Side-chain changes in a minibinder against a Nostocales lysozyme

The starting design was a 92-residue minibinder that laid its first and fourth helices against a largely helical surface of a lysozyme from Nostocales. The structures and all effects on binding described here came from prediction, so they are presumably reasonable guesses rather than measurements.

Target sequence: MWGSTIKEDGSKWQLGDRITQERADKLLISQLGARYMRDLEQSVPFWEQMNEYQKGALLSFGYNLGSKFMTEGDFDSIRRILKNKQWEELPEILSLYRNPGTHVELGLKRRRYAEGLVWLGVSVEEAYRKAMAIAQISDRLSNTFQLQR

Starting design: MKLSPEEERKARKIALVLKLILEEVKDYLERKNGGGGPPVPELDKFLDFEGFIDMSPEERAEFIKAILDFLKENLPPEVYEEVVEFLKDLIQ

Computed backbone of the complex, before any changes:
């Protein structure tokens, strides 16, 4: 450990500076989450009636595709069901936003289904575990076609 | 006869997992048929998300059984067994 390494301002670098840097990084991540949450709170109708799972699902969607999806971009279907409070339709509507025909479609499809499960009250950990297991099944199916026999 | 909110949420979880699996299977079968072949009409019937929710418990059981029979005929046996294992966990 160096108690005498000099920083640009003339002060000594110490172990406490590393811990402070780590806390600053966590604070930055928390502030980004808070900003996305505020955007959703301000734009998503009936937000205060949603439980933590429902809010988490929309937050994940907004992190991926933009937290202003109620006002910007091409999101007519999800806007309609949220404005009309057709919450039972949300898991199916989420699956529309997977960039069909692109190389990222499979990854987005799985993420949208995981978000749908979270919306329905499945824990985030379990929802993503199910999505990963389905990815393994999908890989086997693709390789079966290639493997002959 | 409307489902209770809890029963409806369970049915929607089952439907969502079935839809995920069936869409992966649809991609597989379309590739097996040369990628540009006709749709698999049986899968389109199974992908009706709202129809599943409106079924009685007995109708859902028969619907799930029809899906499993279709998958058994069209998937490699080892993949079929993985799908069955998934659905058992979810249905419980």
């Amino acid at each position: 450990m160096w108690g005498s390494t000099i920083k640009e301002d003339g002060s000594k670098w110490q172990l406490g500076d590393r811990i402070t840097q780590e806390r600053a990084d966590k604070l930055l991540i928390s502030q980004l989450g808070a900003r996305y949450m505020r955007d959703l709170e301000q734009s998503v109708p009936f937000w205060e009636q949603m439980n933590e799972y429902q809010k988490g699902a929309l937050l994940s969607f907004g992190y991926n595709l933009g937290s202003k999806f109620m006002t910007e971009g091409d999101f007519d279907s999800i806007r309609r069901i949220l404005k009309n409070k057709q919450w039972e339709e949300l898991p199916e509507i989420l699956s529309l936003y997977r960039n069909p025909g692109t190389h990222v479609e499979l990854g987005l499809k799985r993420r949208r289904y995981a978000e749908g499960l979270v919306w329905l009250g499945v824990s985030v950990e379990e929802a993503y575990r199910k999505a990963m297991a389905i990815a393994q099944i999908s890989d086997r199916l693709s390789n079966t076609f290639q493997l002959q026999r | 006869m409307k489902l209770s909110p809890e029963e409806e949420r369970k049915a929607r979880k089952i439907a969502l997992v079935l839809k995920l699996i069936l869409e992966e299977v649809k991609d597989y079968l379309e590739r097996k048929n040369g990628g540009g072949g006709p749709p698999v009409p049986e899968l389109d019937k199974f992908l009706d998300f709202e129809g599943f929710i409106d079924m009685s418990p007995e109708e859902r059981a028969e619907f799930i059984k029809a899906i499993l029979d279709f998958l058994k005929e069209n998937l490699p046996p080892e993949v079929y067994e993985e799908v069955v294992e998934f659905l058992k966990d979810l249905i419980q």

On the binder's helix 1, Arg12, Lys13 and Leu16 lay against a patch around the target's Pro91, Leu117 and Leu120, while Leu20 and Ile21 met the target's Ile134. Binder residues Lys19 and Glu24 formed salt bridges with the target's Glu92 and Lys109, respectively. Helix 4 and the loop before it covered the target from Ala133 to Thr144. Each variant carried one mutation in the binder and was compared with the baseline, the best design up to that point.

Variant 1. At first look, K13W seemed to hurt predicted binding. The binder's Lys13, on helix 1, had rested its long, flexible chain against the target's Leu120 and Val122. The tryptophan could not be placed with confidence. A rigid double ring may have been hard to accommodate there, but without a reliable position that remained conjecture. The starting design stayed the baseline.

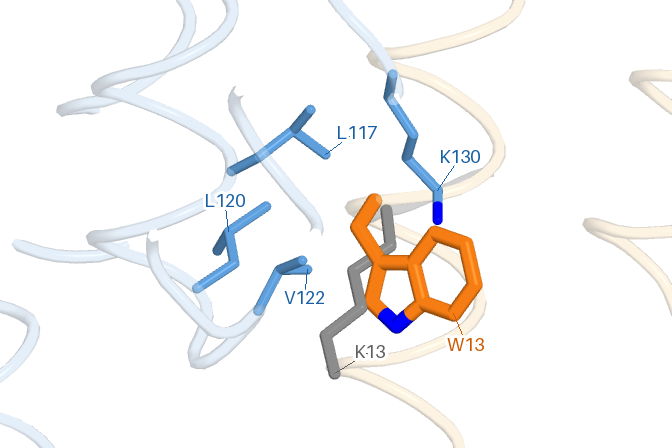
K13W is shown near the target's Leu117, Leu120, Val122 and Lys130, with the old side chain gray, the new one orange and target residues blue. Dashes in these pictures mark polar contacts in a single prediction; the discussion ignores those that don't recur across predictions.

Variant 2. L16F was compared with the baseline, and its predicted binding was judged better. On helix 1, Leu16 had touched the target's Pro91, Tyr113, Gly116 and Leu117. Phenylalanine gave up Tyr113 but reached Leu120, and its broad ring probably covered this nonpolar patch more fully. The gain came even though the binder's Glu23 lost a salt bridge to the target's Arg98. L16F was carried forward.

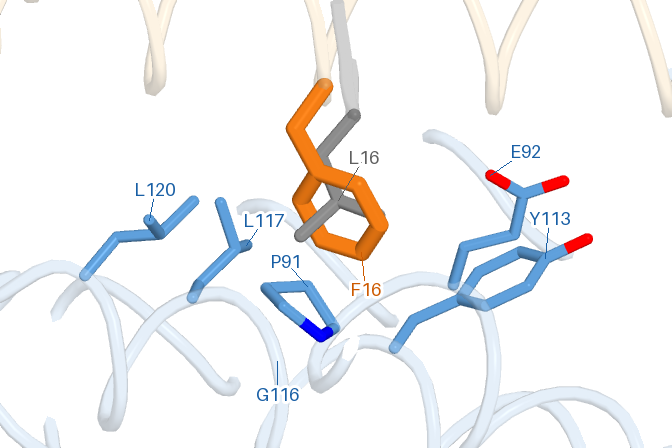
L16F is shown with the target's Pro91, Glu92, Tyr113, Gly116, Leu117 and Leu120.

Variant 3. K19R left the binder's modelled hold on the target looser. Lysine and arginine at this helix 1 position both lay against the target's Glu92 and formed a salt bridge with it, so the local contacts did not explain the loss. Elsewhere, the binder's Ile21 drew away from the target's Ile134 and Ile137, which may have mattered, although other contacts were gained. Lys19 was retained.

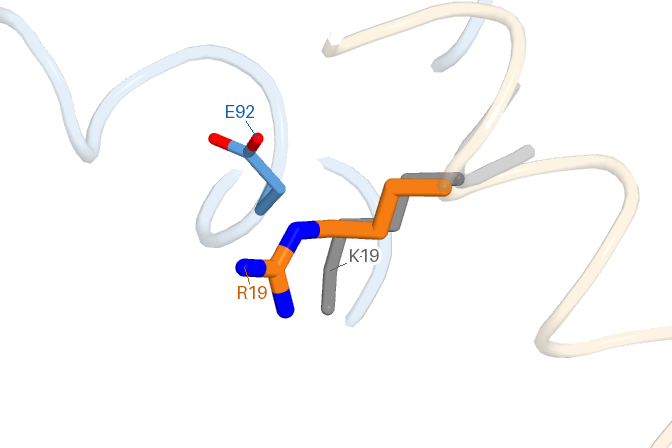
K19R is shown beside the target's Glu92.

Variant 4. With K32R, the predicted affinity stayed about where it was. Position 32, at the far end of the binder's helix 1, had touched the target's Phe145 in the starting design but had no lasting contact in this baseline. Arginine found none either. Exchanging one positive side chain for another probably mattered little so far toward the edge, and the mutation was not kept.

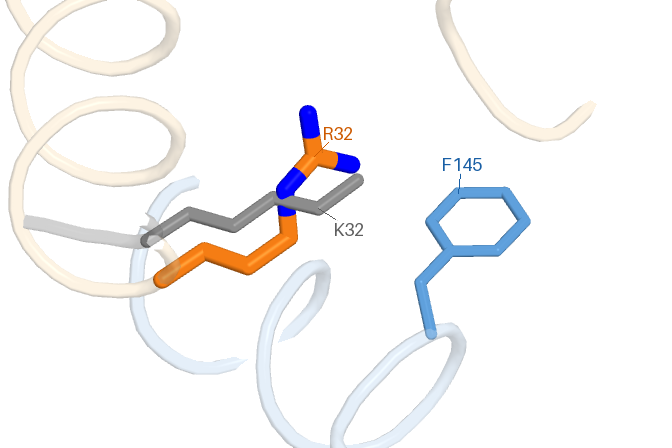
K32R is shown with the target's Phe145.

Variant 5. R12K was expected to weaken binding. The binder's Arg12, early in helix 1, only grazed the target's Glu88 and Leu120, and the shorter lysine grazed Leu120 alone. So small a local change was a thin explanation. As in variant 3, however, the binder's Ile21 lost the target's Ile134 and Ile137, suggesting a less favorable seating of the helix. Arg12 remained.

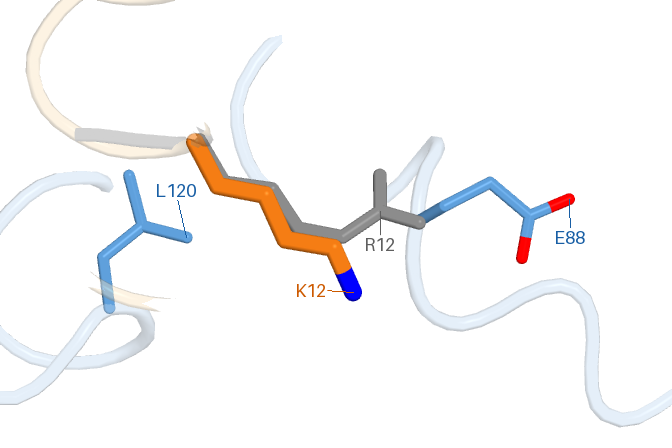
R12K is shown with the target's Glu88 and Leu120.

Variant 6. The computed outcome of F86I was a much more stable complex. Phe86, on the binder's helix 4, had lain against the target's Lys130, Ala133 and Ile134. Isoleucine kept the contacts with Ala133 and Ile134 and added a backbone hydrogen bond to Lys130. Nearby, the binder's Val79 came to rest on the target's Leu141. The smaller side chain probably let helix 4 settle more snugly while preserving its nonpolar contact. F86I joined L16F in the baseline.

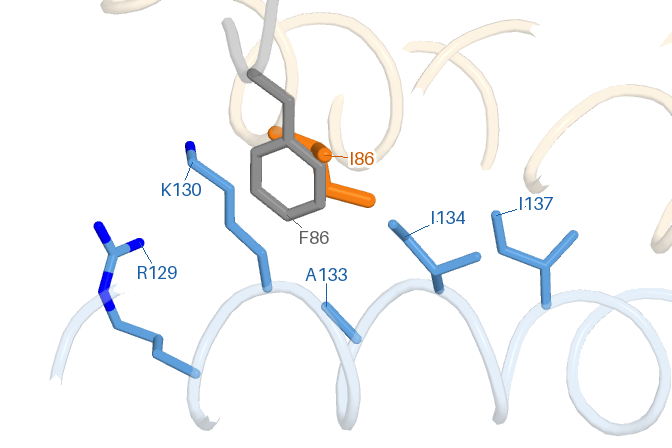
F86I is shown with the target's Arg129, Lys130, Ala133, Ile134 and Ile137.

Variant 7. A first reading of E24L suggested weaker predicted binding. The binder's Glu24, on helix 1, had served two purposes. Its carboxylate formed a salt bridge with the target's Lys109 and a hydrogen bond with Tyr113, while the residue also lay against Ile134, Ala135 and Ile137. Leucine touched the target's Ile134, Ile137 and Ser138 but could make neither polar bond. Nonpolar contact apparently could not replace them, and Glu24 was kept.

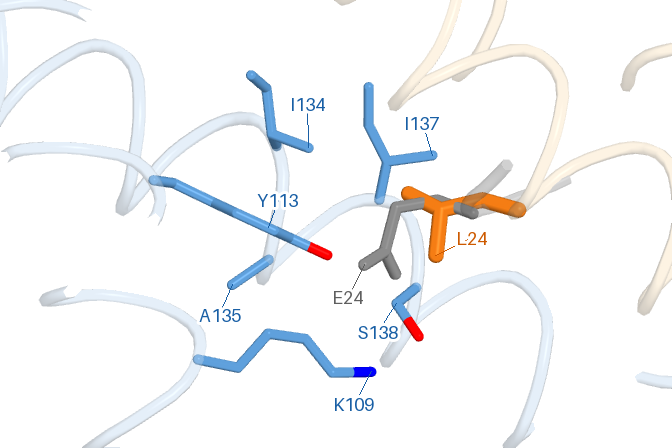
E24L is shown with the target's Lys109, Tyr113, Ile134, Ala135, Ile137 and Ser138.

Variant 8. When L20M was set against the baseline, its modelled binding was judged equivalent. Leu20, in the middle of the binder's helix 1, sat against the target's Tyr113 and Ile134. Methionine preserved both contacts and extended to Leu117, while the binder's Phe16 lost touch with the target's Glu92. Either nonpolar side chain seemed to fill the space adequately, so the baseline was unchanged.

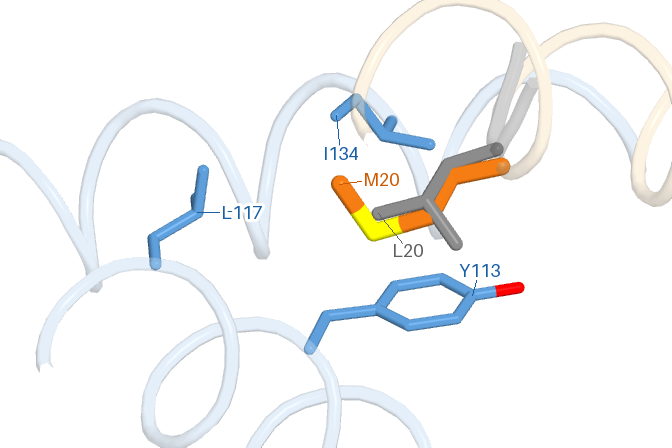
L20M is shown with the target's Tyr113, Leu117 and Ile134.

Variant 9. K19R, now made in the baseline containing F86I, left the predicted hold on the target much as it was. Arginine again reproduced lysine's contact and salt bridge with the target's Glu92, and this time nothing shifted elsewhere. The earlier penalty may therefore have depended on the surrounding design. Arginine offered no advantage in either setting, and Lys19 stayed.

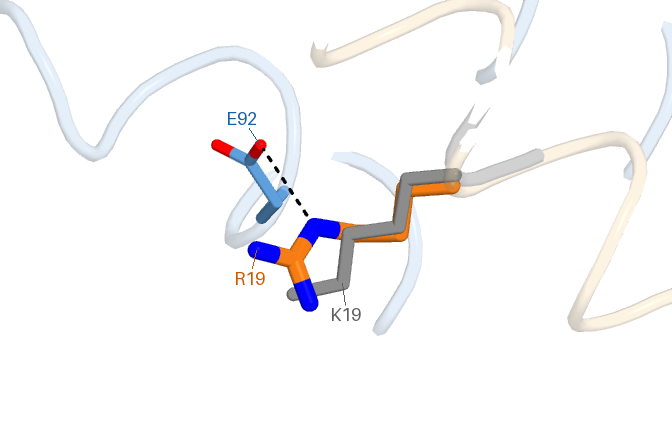
K19R is shown next to the target's Glu92.

Variant 10. With F16R, the computed affinity rose. The binder's Phe16 had covered the target's Pro91, Glu92, Gly116, Leu117 and Leu120. Arginine still lay along Pro91, Leu117 and Leu120, and it added hydrogen bonds to Ser95 and the backbone of Pro91. Its hydrocarbon stem probably served the nonpolar patch while its guanidinium tip satisfied polar groups that a phenyl ring could not. This apparently outweighed the approach of the binder's Glu23 to the like-charged target Glu92. Arg16 replaced Phe16 in the baseline, alongside Ile86.

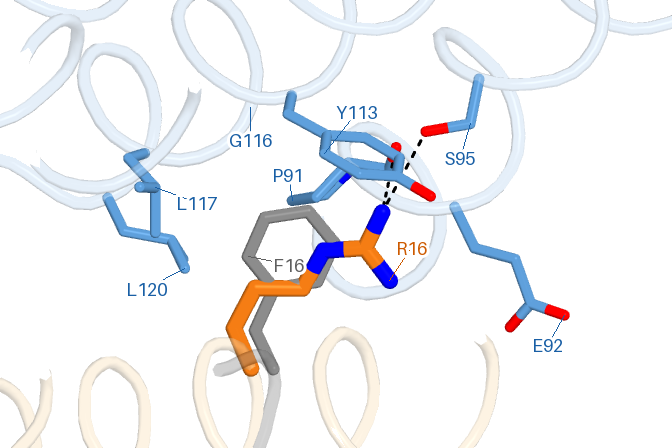
F16R is shown with the target's Pro91, Glu92, Ser95, Tyr113, Gly116, Leu117 and Leu120.

Variant 11. G51R was expected to leave binding essentially as it was. Gly51 lay in a binder loop away from the interface, and neither it nor arginine made a persistent contact with the target. The added charge presumably had no partner within reach. The mutation was not adopted.

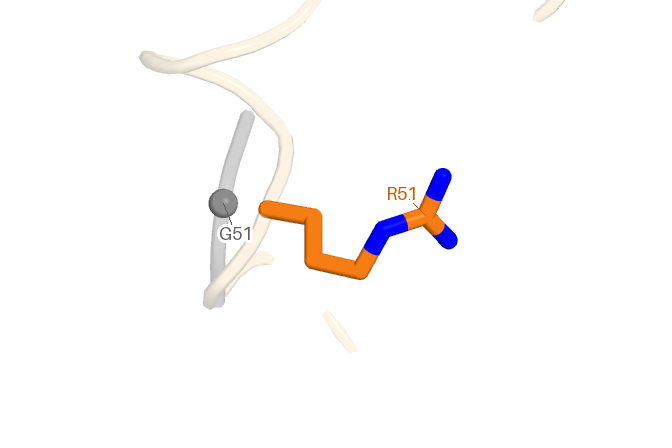
G51R is shown with no target residue close enough to be drawn.

Variant 12. The modelled outcome of V25I was a complex of similar stability. Val25, on the binder's helix 1, only brushed the target's Ile137 and Leu141, and isoleucine did the same. The extra carbon seemed insufficient to turn a glancing contact into close packing. Val25 was retained.

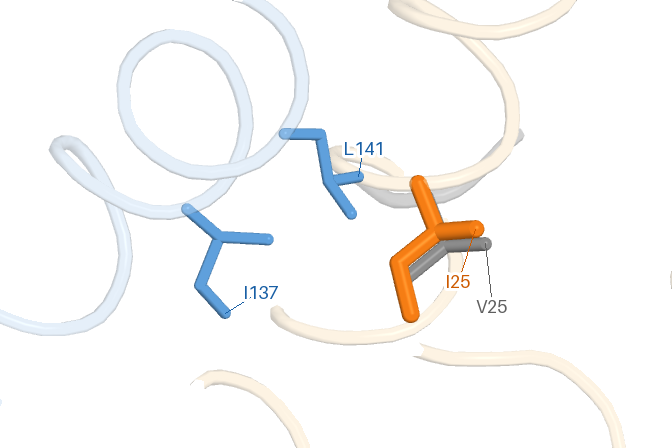
V25I is shown with the target's Ile137 and Leu141.

Variant 13. On inspection, L20K seemed to hurt predicted binding severely. Like leucine, lysine lay against the target's Tyr113 and Ile134, but it brought a positive charge into these nonpolar surroundings and close to the target's Lys109. The binder's Arg16 also lost its hydrogen bond to the target's Ser95. Since methionine had been tolerated here, the likely cause was the charge, through repulsion and the cost of shielding it from water. Leu20 stayed.

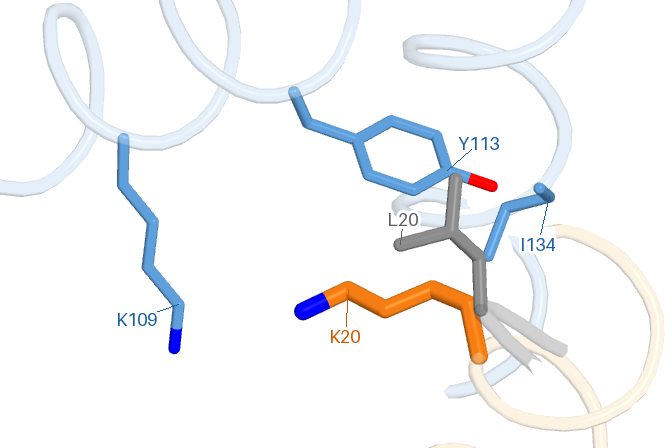
L20K is shown with the target's Lys109, Tyr113 and Ile134.

Variant 14. R31K was weighed against the baseline, and its computed binding was judged about equal. Near the end of helix 1, the binder's Arg31 had formed hydrogen bonds with the target's Ser138 and Ser142, whereas lysine made no stable contact. Such peripheral bonds may have been worth little because water could readily replace them. The baseline kept Arg31.

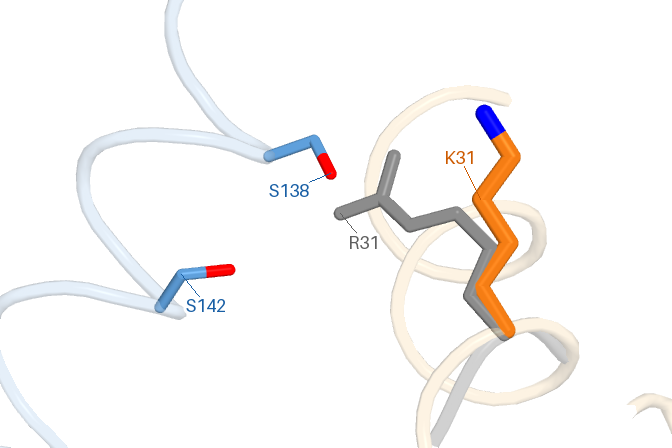
R31K is shown with the target's Ser138 and Ser142.

Variant 15. E78D left the binder's predicted grip on the target about the same. Glu78, early in the binder's helix 4, had formed a hydrogen bond with the target's Thr144. The shorter aspartate made a salt bridge with the target's Arg140 instead. One polar interaction appeared to compensate for the other, and the mutation was not carried forward.

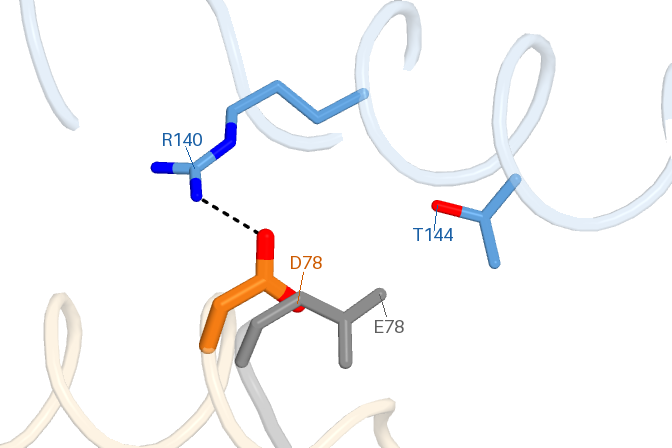
E78D is shown with the target's Arg140 and Thr144.

Variant 16. With R16I, the modelled affinity fell. Isoleucine touched the target's Glu88, Pro91 and Leu120, but it lost Leu117 and arginine's hydrogen bonds to Ser95 and the Pro91 backbone. The binder's Leu20 also parted from the target's Ile134, and a new salt bridge from the binder's Arg12 to the target's Glu88 did not make up the difference. A short, branched side chain probably lacked both the reach and the polar tip that suited this site. Arg16 was retained.

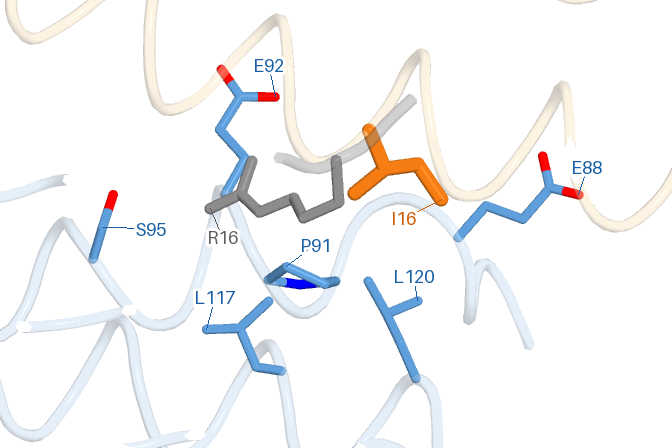
R16I is shown with the target's Glu88, Pro91, Glu92, Ser95, Leu117 and Leu120.

The best design overall was therefore variant 10, which differed from the start by L16R+F86I. It was predicted to bind far better than the starting design, and its interface was modelled with confidence.

Final design: MKLSPEEERKARKIARVLKLILEEVKDYLERKNGGGGPPVPELDKFLDFEGFIDMSPEERAEFIKAILDFLKENLPPEVYEEVVEILKDLIQ

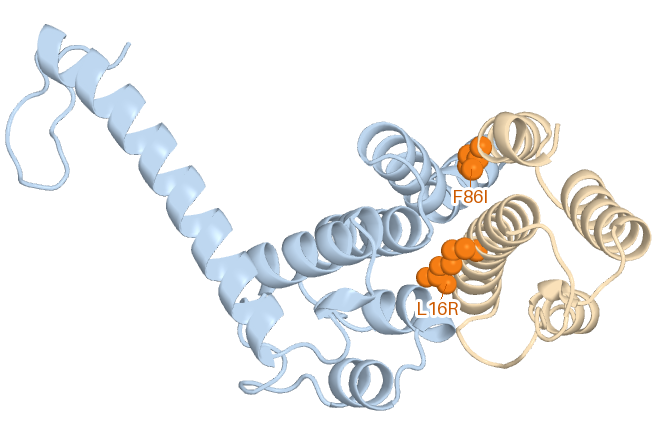
The whole final complex is shown with the target pale blue, the binder pale orange and the side chains that differ from the start as orange spheres.

Taken together, the predictions favored a binder that covered the target's nonpolar patches and paired with the polar groups at their edges. At binder position 16, they favored arginine, long enough to lie across the target's Pro91, Leu117 and Leu120 and able to form hydrogen bonds at its tip. At position 86, they strongly preferred the compact isoleucine to phenylalanine against the target's Ala133 and Ile134. Position 20 called for an uncharged, nonpolar side chain, leucine or methionine, against the target's Tyr113 and Ile134. Position 24 was best served by glutamate facing the target's Lys109 and Tyr113.

The predictions also favored keeping Arg12, Lys13 and Lys19 in the binder, though for less certain reasons, and were indifferent to the changes tried at positions 25, 31, 32, 51 and 78. They argued against tryptophan at 13, isoleucine in place of arginine at 16, leucine in place of the carboxylate at 24 and, most strongly, a positive charge at 20 beside the target's Lys109.